Client: The target is holo-[acyl-carrier-protein] synthase from unclassified Gammaproteobacteria: MIYGVGTDICKLSRIESMKSLDAFAEKILSDNEKKIFSSKDETQKIKFLGLQFAAKEAFVKALGTGFKKPMMPNQISVLRNDEGKPIIEFDESIKSFINDLGIKSSHVSLSDDGGYAVAFVILEA

The starting nanobody is: QVQLQESGGGLVQPGGSLRLSCAASGRIENKIASSWFRQAPGKEREFVAVAVDRLPITFYADSVQGRFTVSRDDAKNTVYLQMNSLKPEDTAVYYCAIFVSIKGGVSVAYWGQGTQVTVSS

In silico complex, binder last:
């Protein structure tokens, strides 16, 4: 059963124009995502942040709540599995919250093209 | 009230093609995505394809990537699924779903009735 659907679009030039990419990364990235971020060059950092931000915004739109306690952006990880498919993982601190909503699975799709990062998220209960 | 009607399903040989259509009975406010799902007998419904509203951006399930193309004709209130190189594992009831945003940022879906696609040698 479909719990919710969300999409978000992040213009990469907006990320590029920020005073500090590191400050933004600290705000939105999980520890596992920060490891990936730190290994990237400047252009790759902008794209990565755009994709991760769009994915997290799409996720909370699918959830219908926005980012608020107990859930913050850095408690969600958008990673790639062994086949390169994007996946969503939750910090232990929010796993019970997600389970209590009845959410059994998630699907995330990501694309960066033409100066935009786009995400589409499906949550199933 | 908006209703969705799928058409274009049927029986086809492996390697064949079908084009599914999903027509909406009226204007849909706050549309965010037009999509296709499918359900084979005894299996859970699975995502197939989505066209993001107002953008030339589409996403596909891995199992159909490169073979299926989702598109829309906004003037006709219609979304399409072009299915090429069909395989027996594509046999399912295909549903269109149109997702809309409502008060509070919650997404809800209009679902069609479904159309049967059977790929059999």
């Amino acid at each position: 059963m479909i719990y919710g659907v969300g999409t978000d679009i992040c213009k990469l030039s907006r990320i590029e124009s920020m005073k500090s990419l590191d400050a933004f990364a600290e705000k939105i990235l999980s520890d596992n995502e920060k490891k990936i971020f730190s290994s990237k060059d400047e252009t790759q950092k902008i794209k990565f942040l755009g994709l991760q931000f769009a994915a997290k915004e799409a996720f909370v739109k699918a959830l219908g709540t926005g980012f608020k306690k107990p859930m913050m952006p850095n408690q969600i990880s958008v990673l790639r599995n062994d086949e390169g498919k994007p996946i969503i993982e939750f910090d232990e601190s929010i796993k019970s919250f997600i389970n209590d909503l009845g959410i059994k699975s998630s699907h995330v799709s990501l694309s960066d093209d033409g100066g935009y990062a786009v995400a589409f998220v499906i949550l199933e209960a | 009230q908006v209703q969705l009607q799928e058409s274009g399903g049927g029986l086809v040989q492996p390697g064949g093609s079908l084009r599914l259509s999903c027509a909406a009975s009226g204007r849909i406010e706050n549309k965010i995505a037009s999509s296709w799902f499918r359900q084979a007998p005894g299996k859970e419904r699975e995502f197939v394809a989505v066209a993001v509203d107002r953008l030339p951006i589409t996403f596909y399930a891995d199992s159909v990537q490169g073979r299926f193309t989702v598109s829309r004709d906004d003037a006709k209130n219609t979304v399409y699924l072009q299915m090429n190189s069909l395989k027996p594992e594509d046999t399912a009831v295909y549903y269109c779903a149109i997702f809309v945003s409502i008060k509070g940022g919650v997404s809800v879906a209009y679902w069609g009735q479904g159309t049967q696609v059977t790929v059999s040698s």

Consultant: All structures and binding outcomes here are computed predictions, not measurements.

Client: Numbering the nanobody sequentially, what does A33R/F99E/S107N do in CDR1 and CDR3?

Consultant: The starting design has no reliable pose, so the original residues' contacts are unknown. The modelled interaction gets weaker. The mutant has no reliable pose either, leaving the cause unclear.

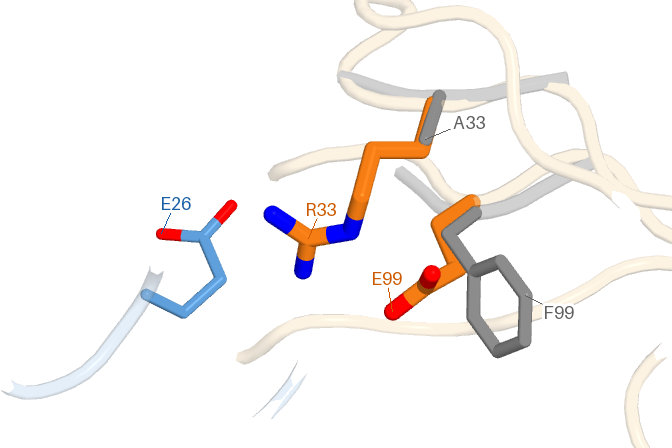
A33R and F99E near target E26, with the old binder overlaid on the new pose, old side chains gray, new ones orange and target residues blue. Dashes in these pictures mark polar contacts in a single prediction; some don't hold up in repeat predictions, and the text doesn't count them.

Client: What about V50I/L55H/F99L?

Consultant: These CDR2 and CDR3 positions have no known partners in the starting design. This mutant weakens the modelled interaction, with no dependable contacts to explain why.

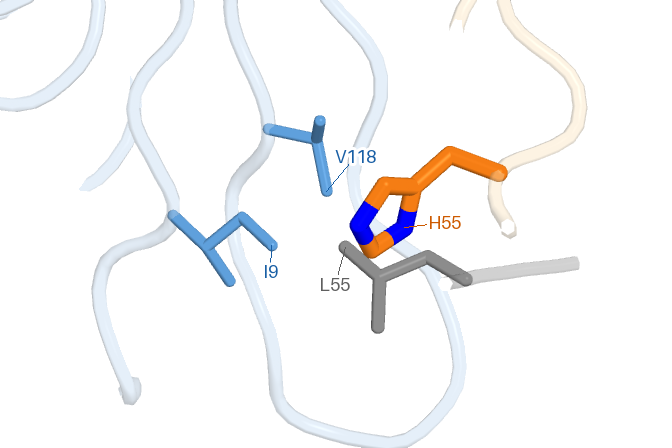
L55H near target I9 and V118.

Client: And L55V/F99L/S101K?

Consultant: Two hydrophobic side chains shrink and a positive charge arrives, all in uncertain surroundings. The modelled interaction is weaker, and the placement stays unresolved.

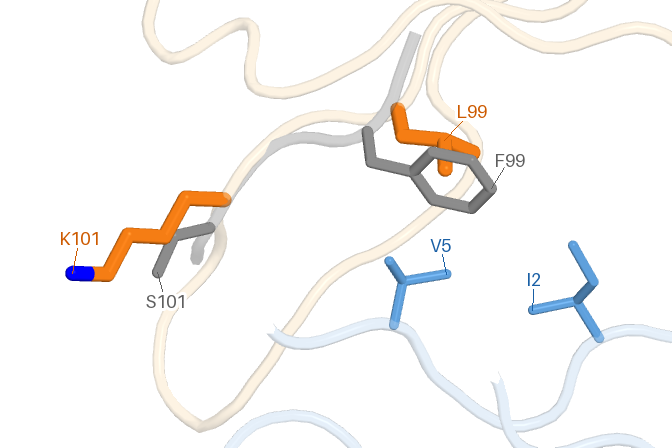
F99L and S101K near target I2 and V5.

Client: How does L55F/F59W/F99S fare?

Consultant: CDR2 gains aromatic bulk and CDR3 loses a ring, at positions without established contacts. The result is a weaker modelled interaction and no trustworthy pose. The starting design remains the current lead.

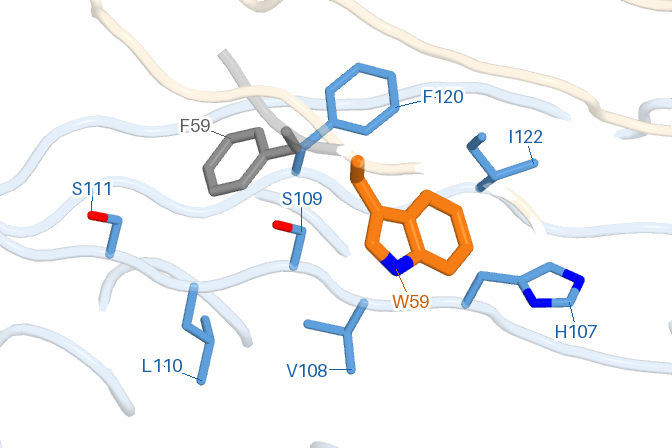
F59W near target S109, L110, S111 and F120.

Client: What happens with I32V/I57V/S101E?

Consultant: Isoleucines in CDR1 and CDR2 shorten and a CDR3 serine becomes acidic, their earlier partners unknown. The modelled interaction gets stronger, making this the current lead. A pose emerges, with V32 against target T7, V57 against target V118 and E101 grazing target K61. Better fit on the strands or charge attraction may help, but no mutation is isolated.

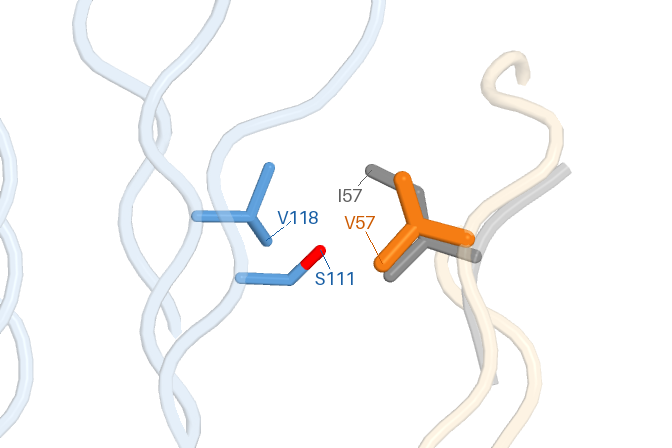
I57V near target S111 and V118.

Client: Building on that, what does L55V/F99L/V108I do?

Consultant: L55 rests on target I9 and F99 on target V5, while V108 in CDR3 has no consistent partner. The modelled interaction becomes much stronger, and this is now the current lead.

V55 reaches target I9, Y116 and V118, and both L99 and I108 meet target V5. Binder V52 also gains target I9, and binder V106 gains target V5 and G6. Branched aliphatic side chains plausibly let both loops settle onto the hydrophobic strands. L55V/F99L lost earlier alongside S101K, so context seems to matter.

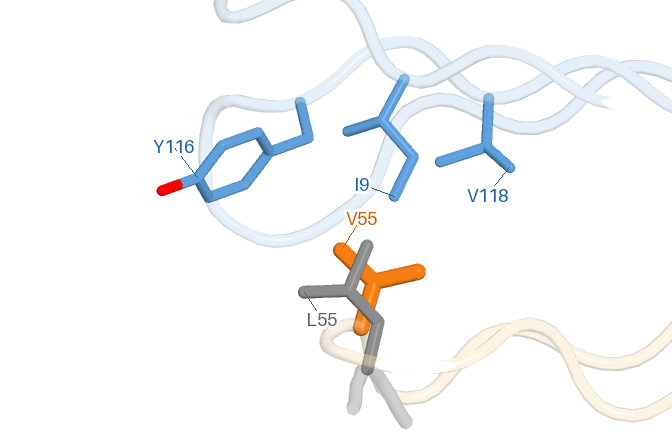
L55V near target I9, Y116 and V118.

Client: What about R54E/V55G/P56D in CDR2?

Consultant: V55 sits on the target's I9/Y116/V118 patch, while R54 and P56 only brush target I9 and D113, respectively. The modelled interaction weakens sharply and the pose becomes uncertain. Glycine probably sacrifices hydrophobic packing, and the new acids may repel target D113.

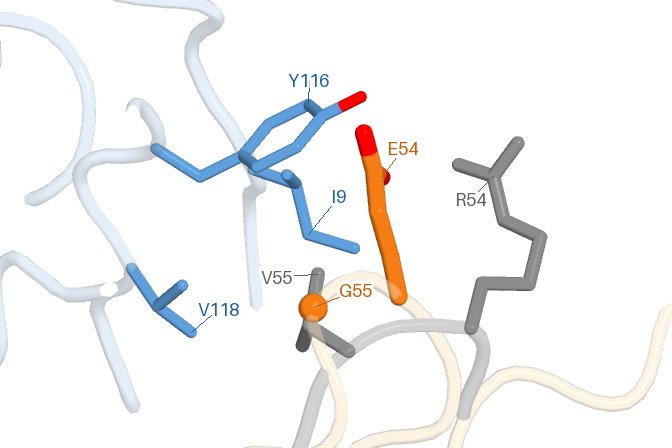
V55G and R54E overlaid on the earlier pose, near target I9, Y116 and V118.

Client: And V55G/L99F/E101R?

Consultant: V55 covers that same patch, L99 contacts target V5, and E101 forms a salt bridge with target K61 in the current lead. A far weaker modelled interaction follows, without a reliable pose. Losing the valine side chain and putting a positive charge beside lysine are both plausible causes.

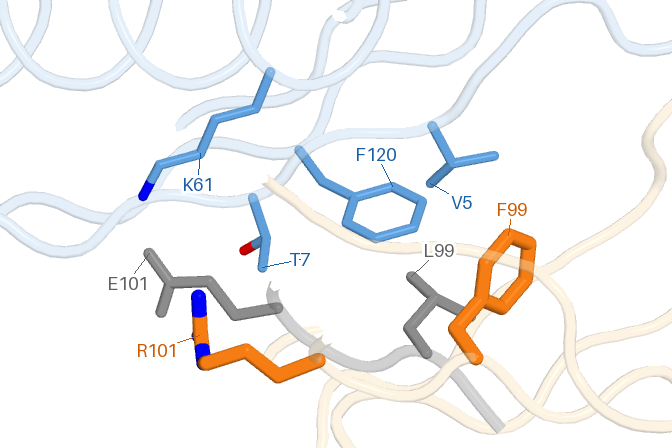
L99F and E101R near target V5, T7, K61 and F120.

Client: What comes of V32M/V50I/P56S?

Consultant: V32 lies against target T7 and V50 against target F120, with P56 skimming target D113. The modelled interaction gets much weaker. Those contacts survive and binder V57 gains target D113, but binder I108 loses target V5. Extra bulk may shift the binder, though the contacts hardly explain so large a drop.

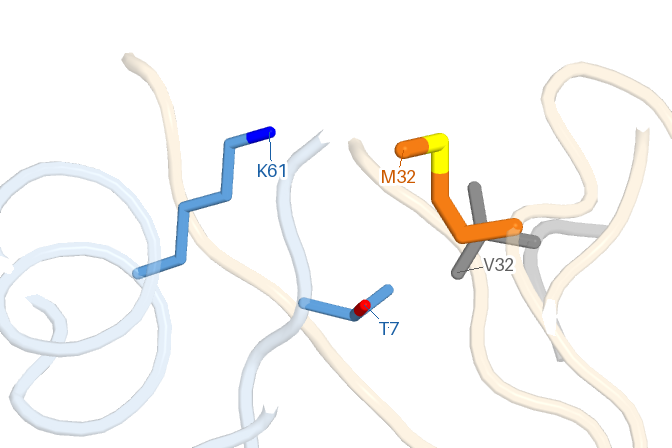
V32M near target T7 and K61.

Client: How about D53Y/F59W/L99V?

Consultant: F59 spreads across target S109, L110, S111, V118 and F120. D53 grazes target I9, and L99 meets target V5. This greatly weakens the modelled interaction and leaves no dependable pose. Tryptophan may be too large for the phenylalanine's site, although the other mutations could contribute.

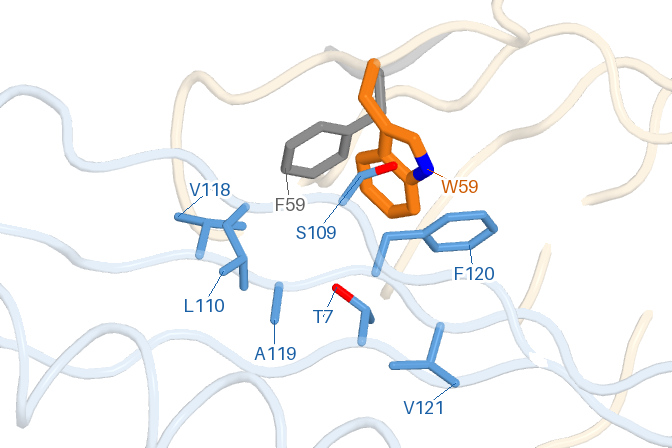
F59W overlaid on the earlier pose, near target S109, L110, V118 and F120.

Client: What does V32L/D53S/F59H give?

Consultant: V32 contacts target T7, D53 lightly touches target I9, and F59 occupies its broad site on the strands. The modelled interaction is far weaker, with the placement unresolved. Histidine keeps a ring, but its polarity may suit target V118 and F120 poorly.

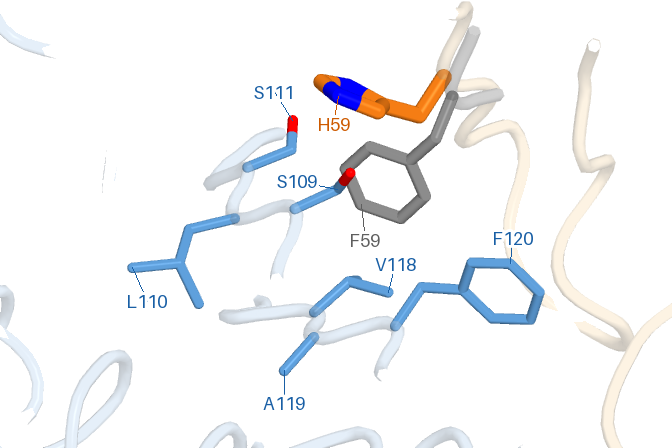
F59H near target S109, S111, V118 and F120.

Client: And R54F/F59L/V106P?

Consultant: R54 brushes target I9 and F59 covers the strands. In CDR3, V106 nestles against target V5, G6 and K61, with a backbone-to-backbone hydrogen bond to that lysine. The modelled interaction weakens greatly, and no clear pose remains. Proline lacks an amide hydrogen and restricts the backbone, which could disrupt that bond, while leucine lacks phenylalanine's flat face.

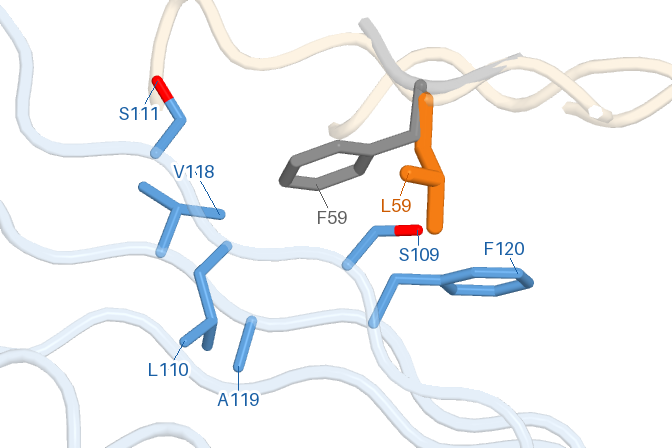
F59L overlaid on the earlier pose, near target S109, V118 and F120.

Client: What is predicted for F59Y/G105D/V106I?

Consultant: F59 and V106 hold the contacts just described, and G105 skims target K61. The modelled interaction comes out much weaker, without a settled pose. Tyrosine's hydroxyl may be hard to bury, or the larger CDR3 residues may crowd the helix around target K61.

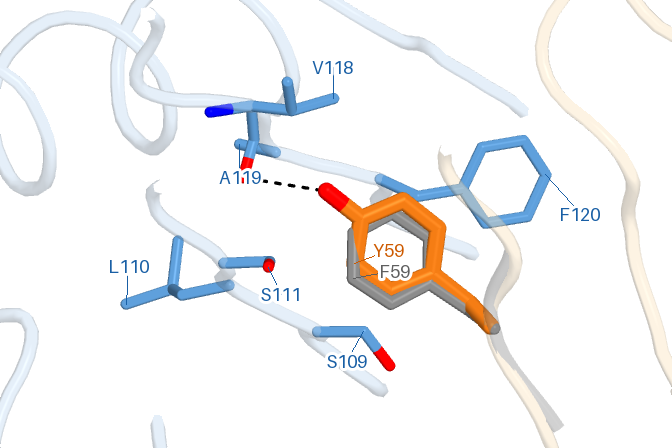
F59Y near target S109, S111, V118 and F120.

Client: How does V52F/P56D/L99F compare?

Consultant: V52 in CDR2 touches target I9 and V118, P56 grazes target D113, and L99 rests on target V5. The modelled interaction gets far weaker. F52 contacts target T7, V118 and F120, and F99 adds target F120, but binder V32 loses target T7 and binder V106 loses target V5 and G6. Two new rings together may displace CDR3, and D56 may repel target D113.

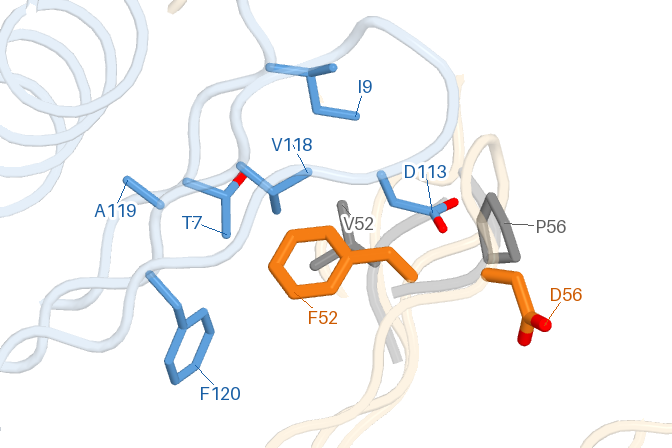
V52F and P56D near target T7, D113, V118 and F120.

Client: What about R54E/V55G/L99F?

Consultant: R54 skims target I9, V55 covers the I9/Y116/V118 patch, and L99 meets target V5. Here the modelled interaction is much weaker and the pose uncertain. Every V55G mutant shares that fate, suggesting the valine matters, though it never changes alone.

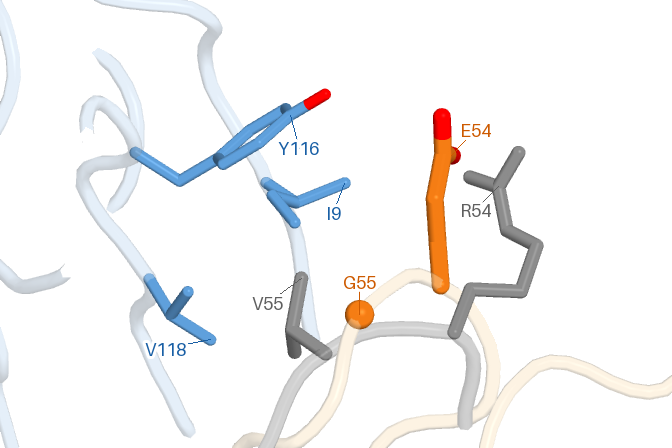
V55G and R54E near target I9, Y116 and V118.

Client: And V50A/P56M/F59L?

Consultant: V50 and F59 both lean on target F120, while P56 just reaches target D113. The modelled interaction weakens steeply, leaving no reliable placement. Smaller side chains at binder positions 50 and 59 probably cover target F120 less well.

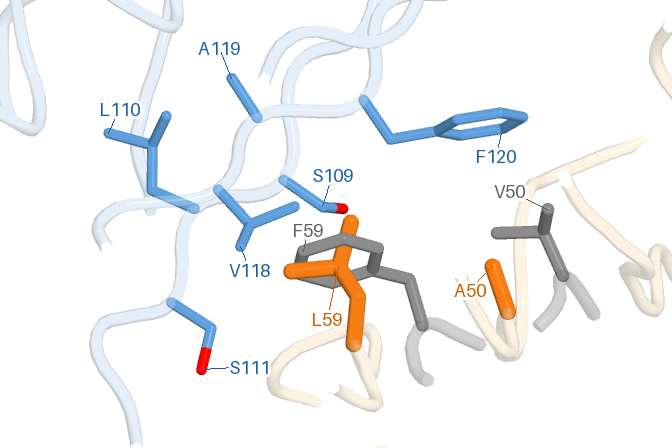
F59L and V50A near target S109, V118 and F120.

Client: What happens with V32S/F59Y/G105F?

Consultant: V32 meets target T7, F59 spans the strands, and G105 brushes target K61. This gives a far weaker modelled interaction with no trustworthy pose. Both F59Y mutants also replace G105, so the added hydroxyl cannot be separated from lost loop flexibility as a possible cause.

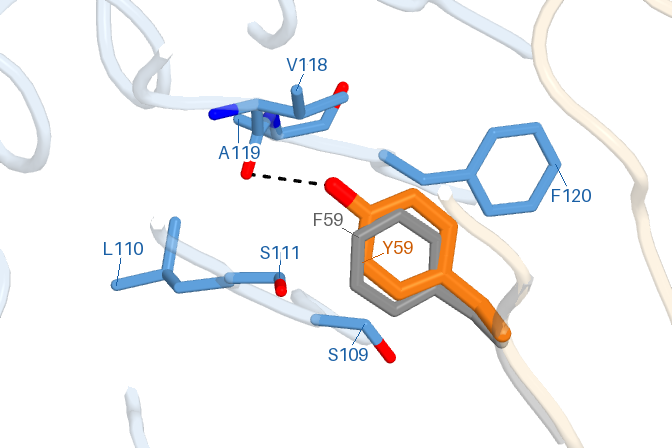
F59Y near target L110, S111, V118 and F120.

Client: What does V52F/G104N/S107R do?

Consultant: V52 contacts target I9 and V118. In CDR3, G104 grazes target V60, K61, G64 and T65, and S107 lacks a steady partner. The modelled interaction gets stronger, and this mutant becomes the current lead.

F52 keeps the valine's contacts and adds target T7 and F120, although binder V32 loses T7. N104 extends the light contacts to target G66, and R107 brushes target V5 and G64. The ring plausibly covers more of the strands, but V52F lost alongside P56D/L99F, so any benefit seems to depend on the accompanying residues.

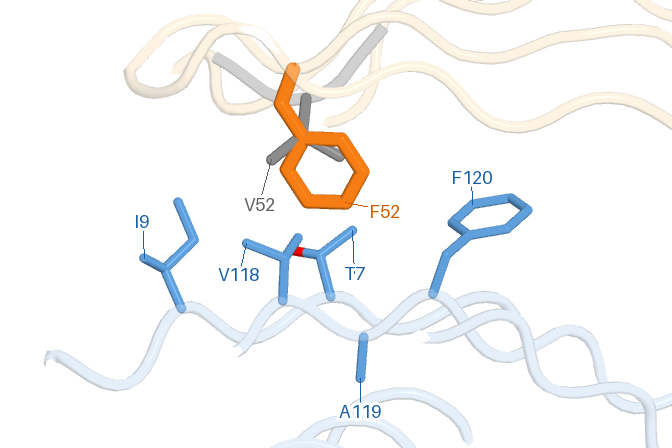
V52F near target T7, I9, V118 and F120.

Client: Which design is best overall?

Consultant: The current lead, carrying I32V/V52F/L55V/I57V/F99L/S101E/G104N/S107R/V108I, has a confidently predicted interface and a much stronger modelled interaction than the start. Its sequence is: QVQLQESGGGLVQPGGSLRLSCAASGRIENKVASSWFRQAPGKEREFVAVAFDRVPVTFYADSVQGRFTVSRDDAKNTVYLQMNSLKPEDTAVYYCAILVEIKNGVRIAYWGQGTQVTVSS

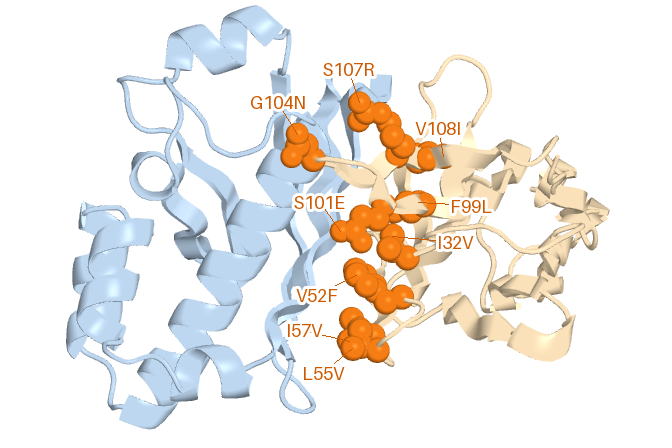
The final complex, with the target pale blue, the binder pale orange and side chains differing from the start as orange spheres.

Client: What does this target want from a binder?

Consultant: The predictions favor hydrophobic cover across its strands. In CDR2, that means aromatic F52 and F59 with compact V50, V55 and V57, around target I9, V118 and F120. In CDR3, aliphatic L99, V106 and I108 gather on target V5, while acidic E101 and the V106 backbone engage target K61.

Framework contacts, untested by mutation, complete the interface: F37 with target I2, E44 with target M1, F47 with target F120 and I122, and D62 in a salt bridge with target K85.

The predictions disfavor mutants that replace binder F59, G105 or V106, put glycine at 55 or phenylalanine at 99, or place an acid at 56 or a positive charge at 101. Because mutations always come in groups, each of these preferences remains an inference.